# Designing a minibinder against DNA polymerase subunit beta

The target was bacterial DNA polymerase subunit beta, possibly a single domain of it.

Target sequence: MEQIQEFCQRWQVTEFALFGSVLRDDFRTDSDIDILITFSPTAKRGLTETLQMRDELQAIFNRPVDLIVKAAIERSENWLRRKNILESAQVIYAA

Starting binder: GPEEEEAERLYREHLDLMDKLEAKGFPREDADRKRRKAERYRDAGDLDKAGMLVLNARYMLEEAQ

Folding the sequences together gives this model.
């Protein structure tokens, strides 16, 4: 929890949520941790920063992680798909 | 059926996006991990997760440009 808070503060993450198999009983030892991230409006990142964030989270969780940006999901015209994913997510940090 | 066709379409689109991301410098190992995840969602018929991966890949590509 402290490691997640420190990560979010450094990378300007305002909301950090888990979703997918990590919340279910079909989570395997080789499963990725699916993470839904919301950034501050002023945050700036490219591919290099995204990969560093992934590496840091993989060290924290000690397994592969997959970062999903919430804004990307919110752009979807398929509102049912948006609703299913966003409503299933469990927020573990909010600024 | 229509759901299987949509799952295949989403998988193919994700493959194209991974190729484009690799061309922008995204490492192959990381792209391959995402390709395997997309394949698992296609095989499971999980249209919500397959669609999520496509949307996120589009977003990443936009930020790389």
């Amino acid at each position: 929890m402290e490691q997640i808070q420190e990560f979010c503060q450094r990378w300007q993450v305002t909301e950090f949520a888990l979703f997918g198999s990590v919340l279910r009983d079909d989570f395997r030892t080789d499963s990725d941790i699916d993470i839904l991230i919301t950034f501050s409006p002023t945050a700036k990142r490219g591919l290099t920063e995204t990969l560093q964030m992934r590496d840091e989270l993989q060290a924290i969780f000690n397994r592969p992680v997959d970062l999903i940006v919430k804004a990307a999901i919110e752009r979807s015209e398929n509102w049912l798909r948006r609703k299913n994913i966003l409503e299933s997510a469990q927020v573990i940090y909010a600024a | 059926g229509p759901e299987e066709e949509e799952a295949e379409r989403l998988y193919r689109e994700h493959l194209d996006l991974m190729d484009k991301l690799e061309a922008k410098g995204f490492p192959r190992e990381d792209a391959d991990r995402k390709r395997r995840k997309a394949e698992r969602y296609r095989d499971a018929g999980d249209l919500d997760k397959a669609g999520m991966l496509v949307l996120n890949a589009r977003y990443m590509l936009e930020e790389a440009q």

All structures and binding effects described here were computed rather than measured, and may be mistaken.

## The target's strand and the binder's periphery

The first mutant combined Gly45Val, at a binder loop position with no lasting contact, and Asn56Gln. Asn56 lay against target Ile68 and hydrogen-bonded to the backbone of its neighbors, Leu67 and Val69. Predicted binding was essentially unchanged, so the starting design remained the incumbent, the best design so far. Gln56 kept all but the Leu67 bond, which suggests that a longer amide was a workable substitute.

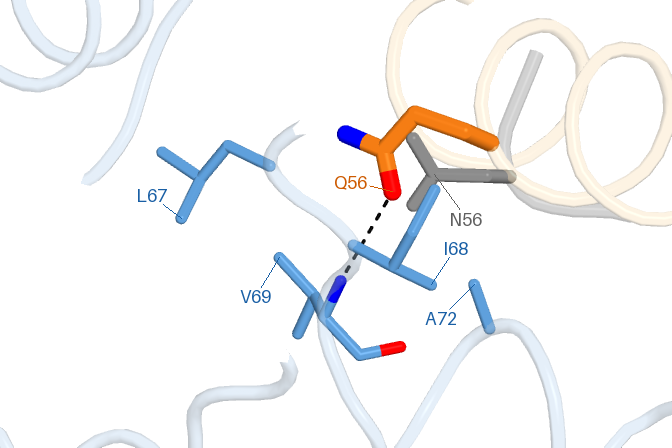
Asn56Gln beside target Leu67, Ile68 and Val69, with the old side chain gray, the new one orange and target residues blue. These views use one predicted model apiece and draw its polar contacts as dashes; the discussion ignores those that don't recur across predictions.

Asp19Ser changed a residue in the binder's first helix that did not engage the target. The mutant scored about level with the incumbent and was set aside. Serine made no steady contact either, probably explaining the indifference.

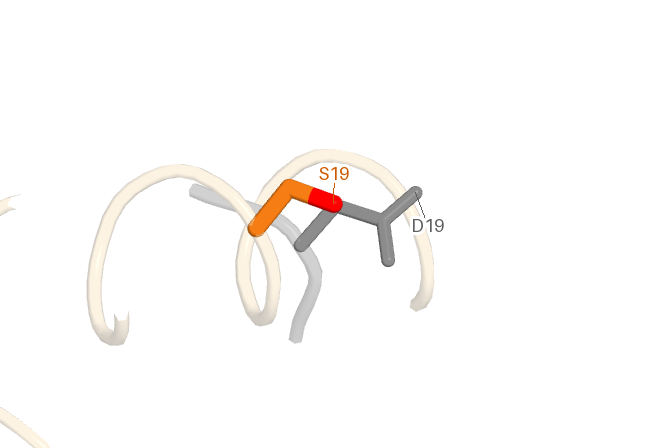
Asp19Ser, with no target residue near enough to draw.

Leu47Glu and Met60His replaced binder residues that grazed target Arg81 and target Leu47, respectively. No real advantage emerged. Glu47 made a backbone hydrogen bond with target Arg81 and His60 met target Thr50, but binder Ala64 left target Leu47, so gains and losses may have canceled.

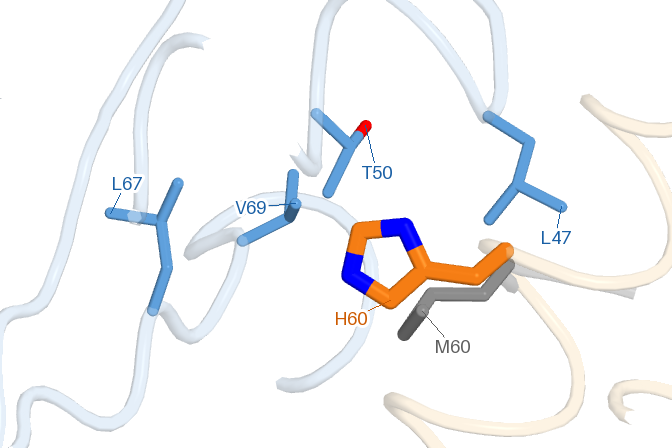
Met60His near target Leu47, Thr50, Leu67 and Val69.

Glu39Lys reversed a charge in the binder's second helix, at a position without a target partner. Predicted binding hardly moved. Lysine found no partner either, so charge apparently mattered little here.

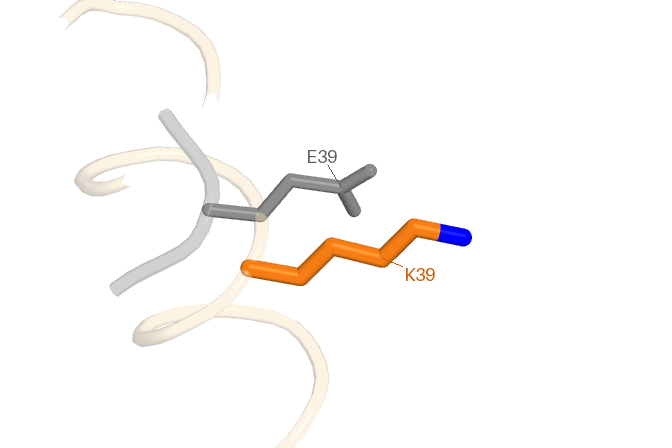
Glu39Lys, with no target residue within drawing range.

## The hydrophobic patch and target Arg81

Gly51Asp was paired with Met52Thr. Binder Gly51 only brushed target Arg81, whereas Met52 nestled among target Phe19, Ile68, Ile73 and Ile85. The result was a near tie, leaving the incumbent in place. Asp51 formed a salt bridge with target Arg81, while the shorter Thr52 no longer reached target Phe19 or Ile85. An electrostatic gain may have offset poorer hydrophobic packing.

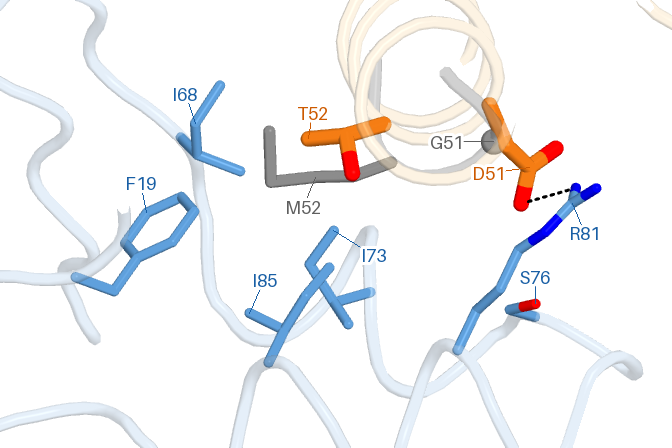
Gly51Asp and Met52Thr among target Phe19, Ile68, Ile73, Arg81 and Ile85.

Met52Phe altered the same patch, alongside Lys49Tyr. Binder Lys49 had rested on target Phe19, near the similarly charged target Arg24. This mutant roughly matched the incumbent and was not kept. Tyr49 contacted target Phe19 and Gly20 and hydrogen-bonded to target Asp34. Phe52 traded target Ile68 for Arg82 and Leu86, and binder Lys37 lost its bridge to target Asp32. The patch seemed to accommodate the rings without net benefit.

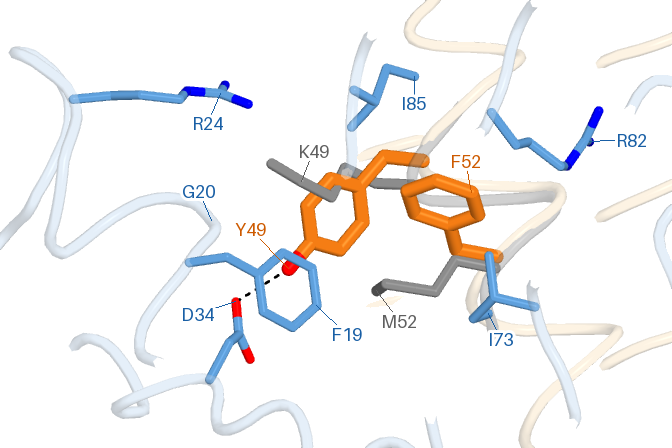
Lys49Tyr and Met52Phe with target Phe19, Gly20, Arg24, Asp34 and Ile85.

Leu10Met and Gly51Ala changed two binder residues in glancing contact with target Arg81. Predicted binding was stronger, and this mutant became the incumbent. Ala51 packed against that arginine, binder Glu6 gained a salt bridge to it, and Met10 had no stable contact. The added methyl group may have helped seat the arginine, although neither mutation was tested alone.

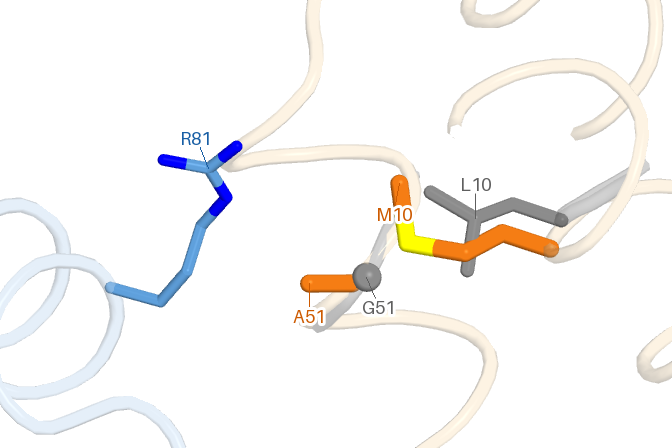
Leu10Met and Gly51Ala around target Arg81.

## The C-terminal end of the binder's third helix

Glu63Asn replaced a binder residue that formed a salt bridge with target Arg45. The mutant scored above the incumbent and succeeded it. Asn63 merely skimmed target Arg45, Gly46 and Leu47, and binder Lys49 no longer sat close to target Arg24. A shorter, neutral side chain may have fitted this edge better, and an exposed salt bridge often contributes little.

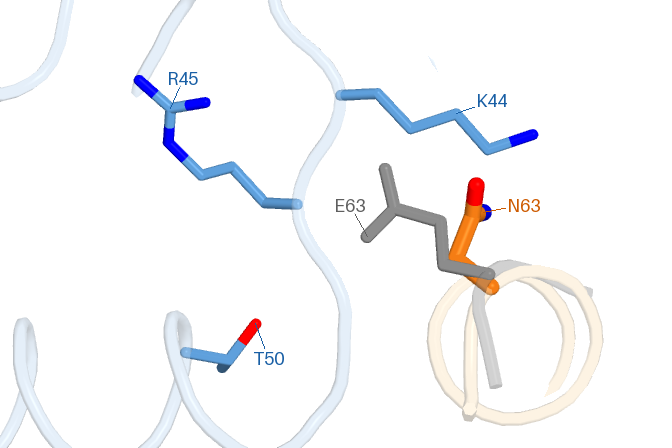
Glu63Asn near target Lys44, Arg45 and Thr50.

Next came Leu55Pro and Tyr59Asn. Leu55 had leaned on target Ile73 and Ser76, and Tyr59 on target Val69 and Ala72. Predicted binding weakened. Pro55 lost target Ile73, while Asn59 kept both partners and hydrogen-bonded to target Arg45. Reduced hydrophobic surface and proline's tendency to disrupt helices were plausible causes.

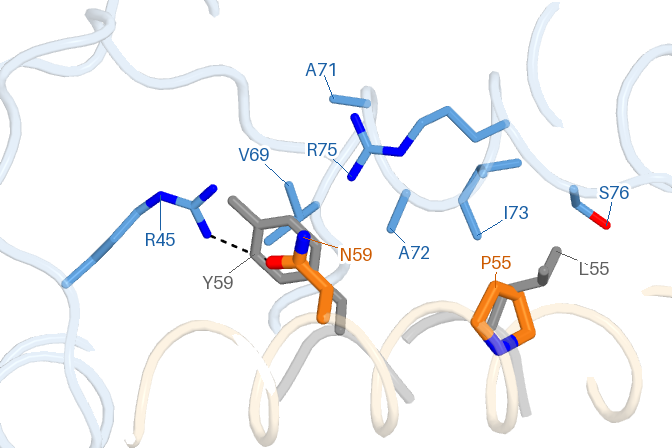
Leu55Pro and Tyr59Asn facing target Arg45, Val69, Ala72, Ile73 and Ser76.

Asn63Gln lengthened the binder amide that skimmed target Arg45, Gly46 and Leu47. It scored below the incumbent. Gln63 retained faint contact with the first two only. Since glutamine and glutamate both trailed asparagine, length seemed to matter even without charge.

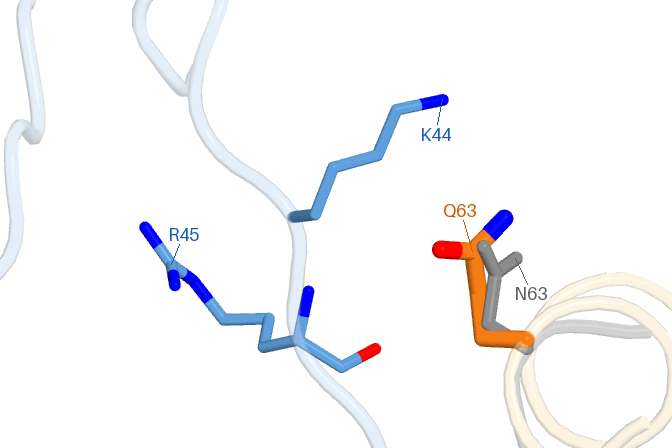
Asn63Gln beside target Lys44 and Arg45.

## The acidic cluster and the polar rim

Lys37Leu was combined with Asn63Gly. Lys37 had formed salt bridges with target Asp32, Asp34 and Asp66, while Asn63 lightly met the loop around target Arg45. Predicted binding was far weaker. Leu37 only grazed target Asp32 and Asp66, and Gly63 held no contact. Depriving the acidic cluster of its lysine was a likely cause, though glycine may also have loosened the helix end.

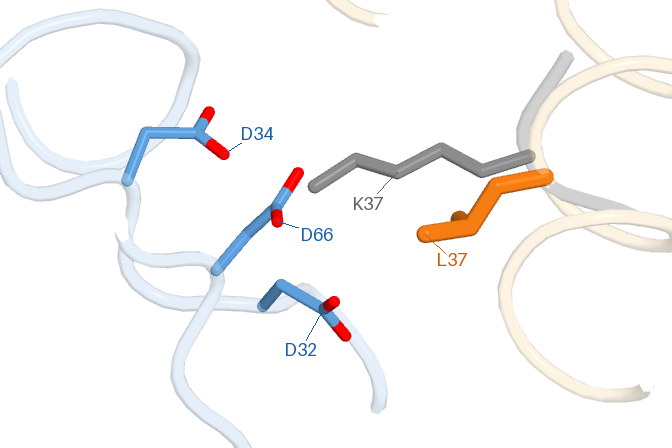
Lys37Leu opposite target Asp32, Asp34 and Asp66.

Leu47Trp and Asp48Glu changed adjacent binder residues. The leucine had brushed target Arg81, while the aspartate bridged to that arginine and hydrogen-bonded to target Asn84. The pair fell below the incumbent. Trp47 found no partner, and Glu48 exchanged those polar interactions for packing against target Arg81 and Ile85 and a bond to the latter's backbone. Binder Glu6 also lost its bridge, so leaving the arginine unpaired may have been costly.

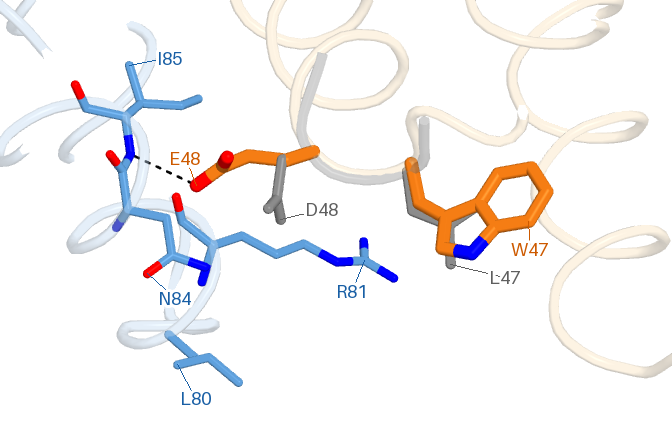
Leu47Trp and Asp48Glu near target Arg81, Asn84 and Ile85.

In the mutant carrying Lys34Leu and Lys49Arg, the first lysine had bridged to target Asp66, and the second by then had no steady partner. Stronger predicted binding made this the new incumbent. Leu34 scarcely reached target Asp66, Arg49 lay near target Arg24, and binder Arg33 approached target Arg54. A lost bridge and closer like charges did not explain the gain.

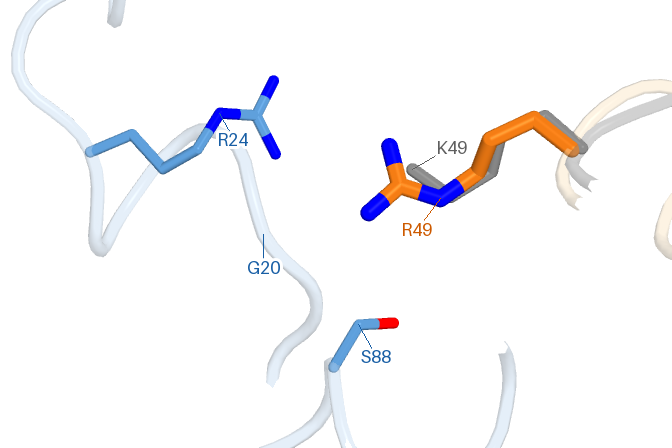
Lys49Arg with target Gly20, Arg24 and Ser88.

## Along the binding face of the third helix

Met52Arg and Leu55Phe replaced the binder's methionine in the hydrophobic patch and its leucine against target Ile73 and Ser76. The mutant scored below the incumbent. Arg52 bridged to target Asp34 but lost target Ile73, while Phe55 added target Arg81 and Ile85. Placing a charge among nonpolar groups, or crowding by the ring, may have outweighed the new contacts.

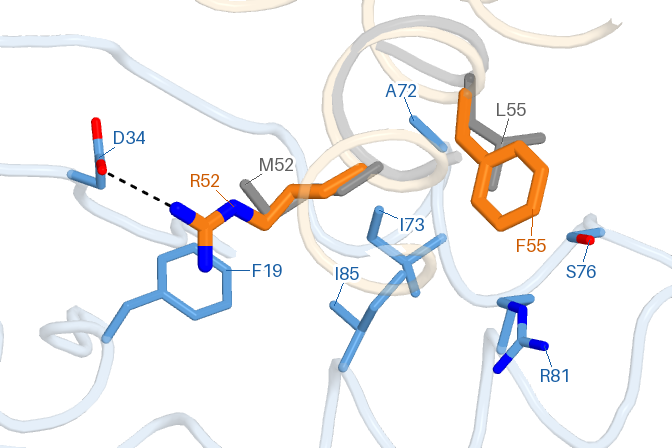
Met52Arg and Leu55Phe among target Phe19, Asp34, Ile73, Arg81 and Ile85.

Arg49Lys restored the binder lysine near target Arg24, and Ala50Leu enlarged a neighbor without target contacts. Together they gave weaker predicted binding. Lys49 just reached target Ser88, Leu50 engaged nothing, and binder Arg33 slipped off target Pro64. The result was compatible with a preference for Arg49, but the contacts offered no clear reason.

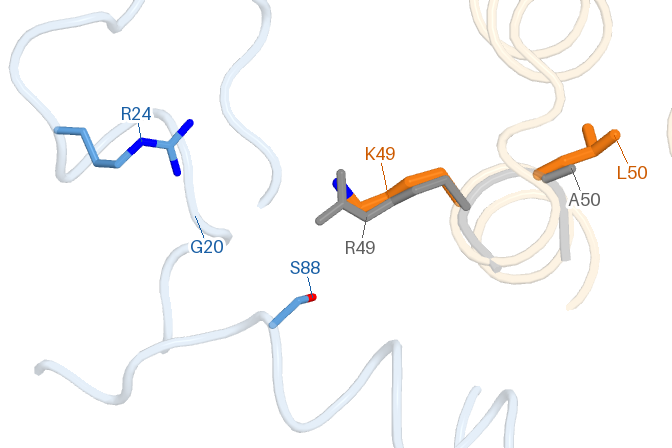
Arg49Lys and Ala50Leu near target Gly20, Arg24 and Ser88.

Asp48Asn and Asn56Leu altered the binder's links to target Arg81 and Asn84 and to the backbone of target Leu67 and Val69. This mutant scored far below the incumbent. Its binding position could not be modeled reliably, so its contacts were unknown. Asparagine lacks aspartate's charge and leucine's side chain cannot hydrogen-bond, so either change could have removed an anchor.

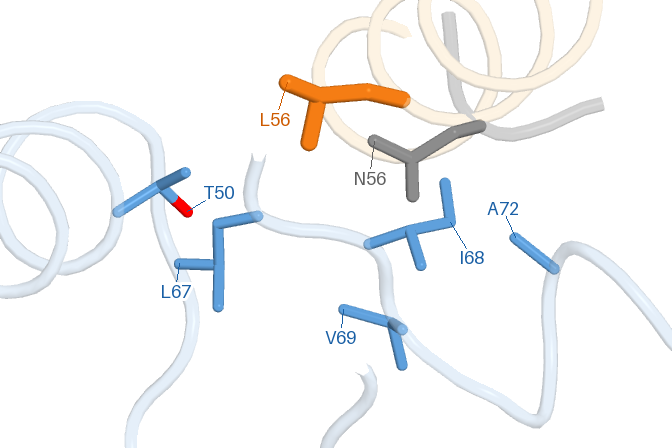
Asn56Leu beside target Leu67, Ile68 and Val69.

## The flanks of the interface

Asn63Glu returned glutamate to the binder position that lightly touched target Arg45, Gly46 and Leu47. Predicted binding dropped sharply. Glu63 regained its bridge to target Arg45 and pressed against target Gly46, while binder Asp48 lost its packing against target Asn84. The longer side chain may have disturbed the seating of the helix, in keeping with the earlier results here.

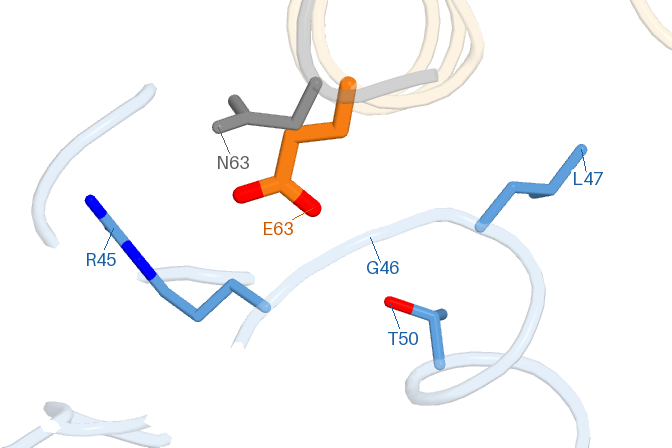
Asn63Glu against target Arg45, Gly46 and Leu47.

Leu34Lys and Arg49Tyr replaced the binder residues that grazed target Asp66 and neighbored target Arg24. Much weaker predicted binding followed. Lys34 recovered its bridge to target Asp66, and Tyr49 lay on target Phe19 and hydrogen-bonded to target Asp34. However, binder Arg33 lost target Asp66 and Pro64, and Asp48 stopped packing against target Asn84. The new interactions may have displaced more useful ones.

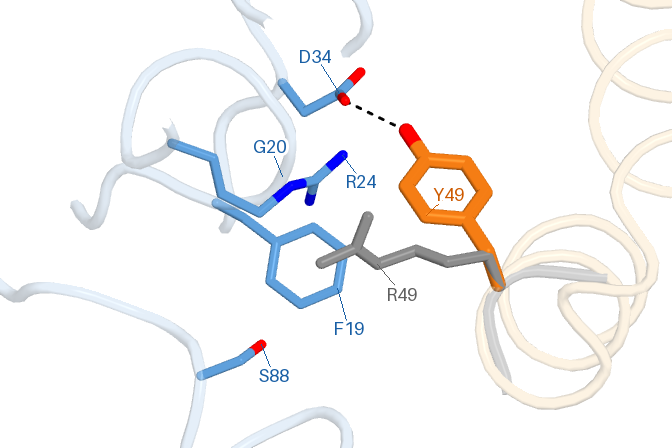
Arg49Tyr with target Phe19, Arg24 and Asp34.

## The interface as a whole

The best design carried Leu10Met, Lys34Leu, Lys49Arg, Gly51Ala and Glu63Asn. Its predicted binding was far stronger than that of the starting design, and its interface was modeled with confidence.

Final binder: GPEEEEAERMYREHLDLMDKLEAKGFPREDADRLRRKAERYRDAGDLDRAAMLVLNARYMLENAQ

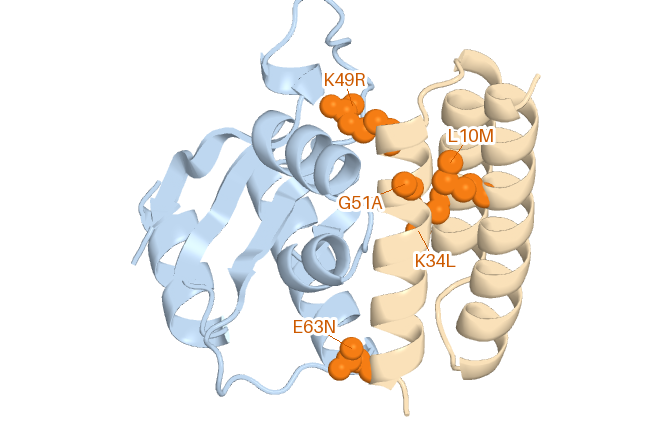
The final complex, with the target pale blue, the binder pale orange and side chains that differ from the start as orange spheres.

The predictions favored a nonpolar core on the binder's third helix: Met52 among target Phe19, Ile68, Ile73 and Ile85, Leu55 against target Ile73, and Tyr59 over target Val69 and Ala72. Binder Phe26 and Pro27, never varied, covered target Leu51.

Around this core, they favored an amide at binder position 56 for the target's strand backbone, and positive Lys37 and Arg33 for its acidic cluster. Target Arg81 was best served by acidic Asp48 and Glu6 with small Ala51, which arrived together with Met10. Leu34 and Arg49 were likewise favored as a pair, whereas the preference for short, neutral Asn63 was seen in isolation.

The predictions disfavored glutamate or glutamine at binder position 63. Paired mutations also argued, less directly, against removing Lys37, Asp48 or the amide at 56, and against arginine at 52 or proline or phenylalanine at 55. Extra salt bridges and larger side chains did not reliably strengthen predicted binding.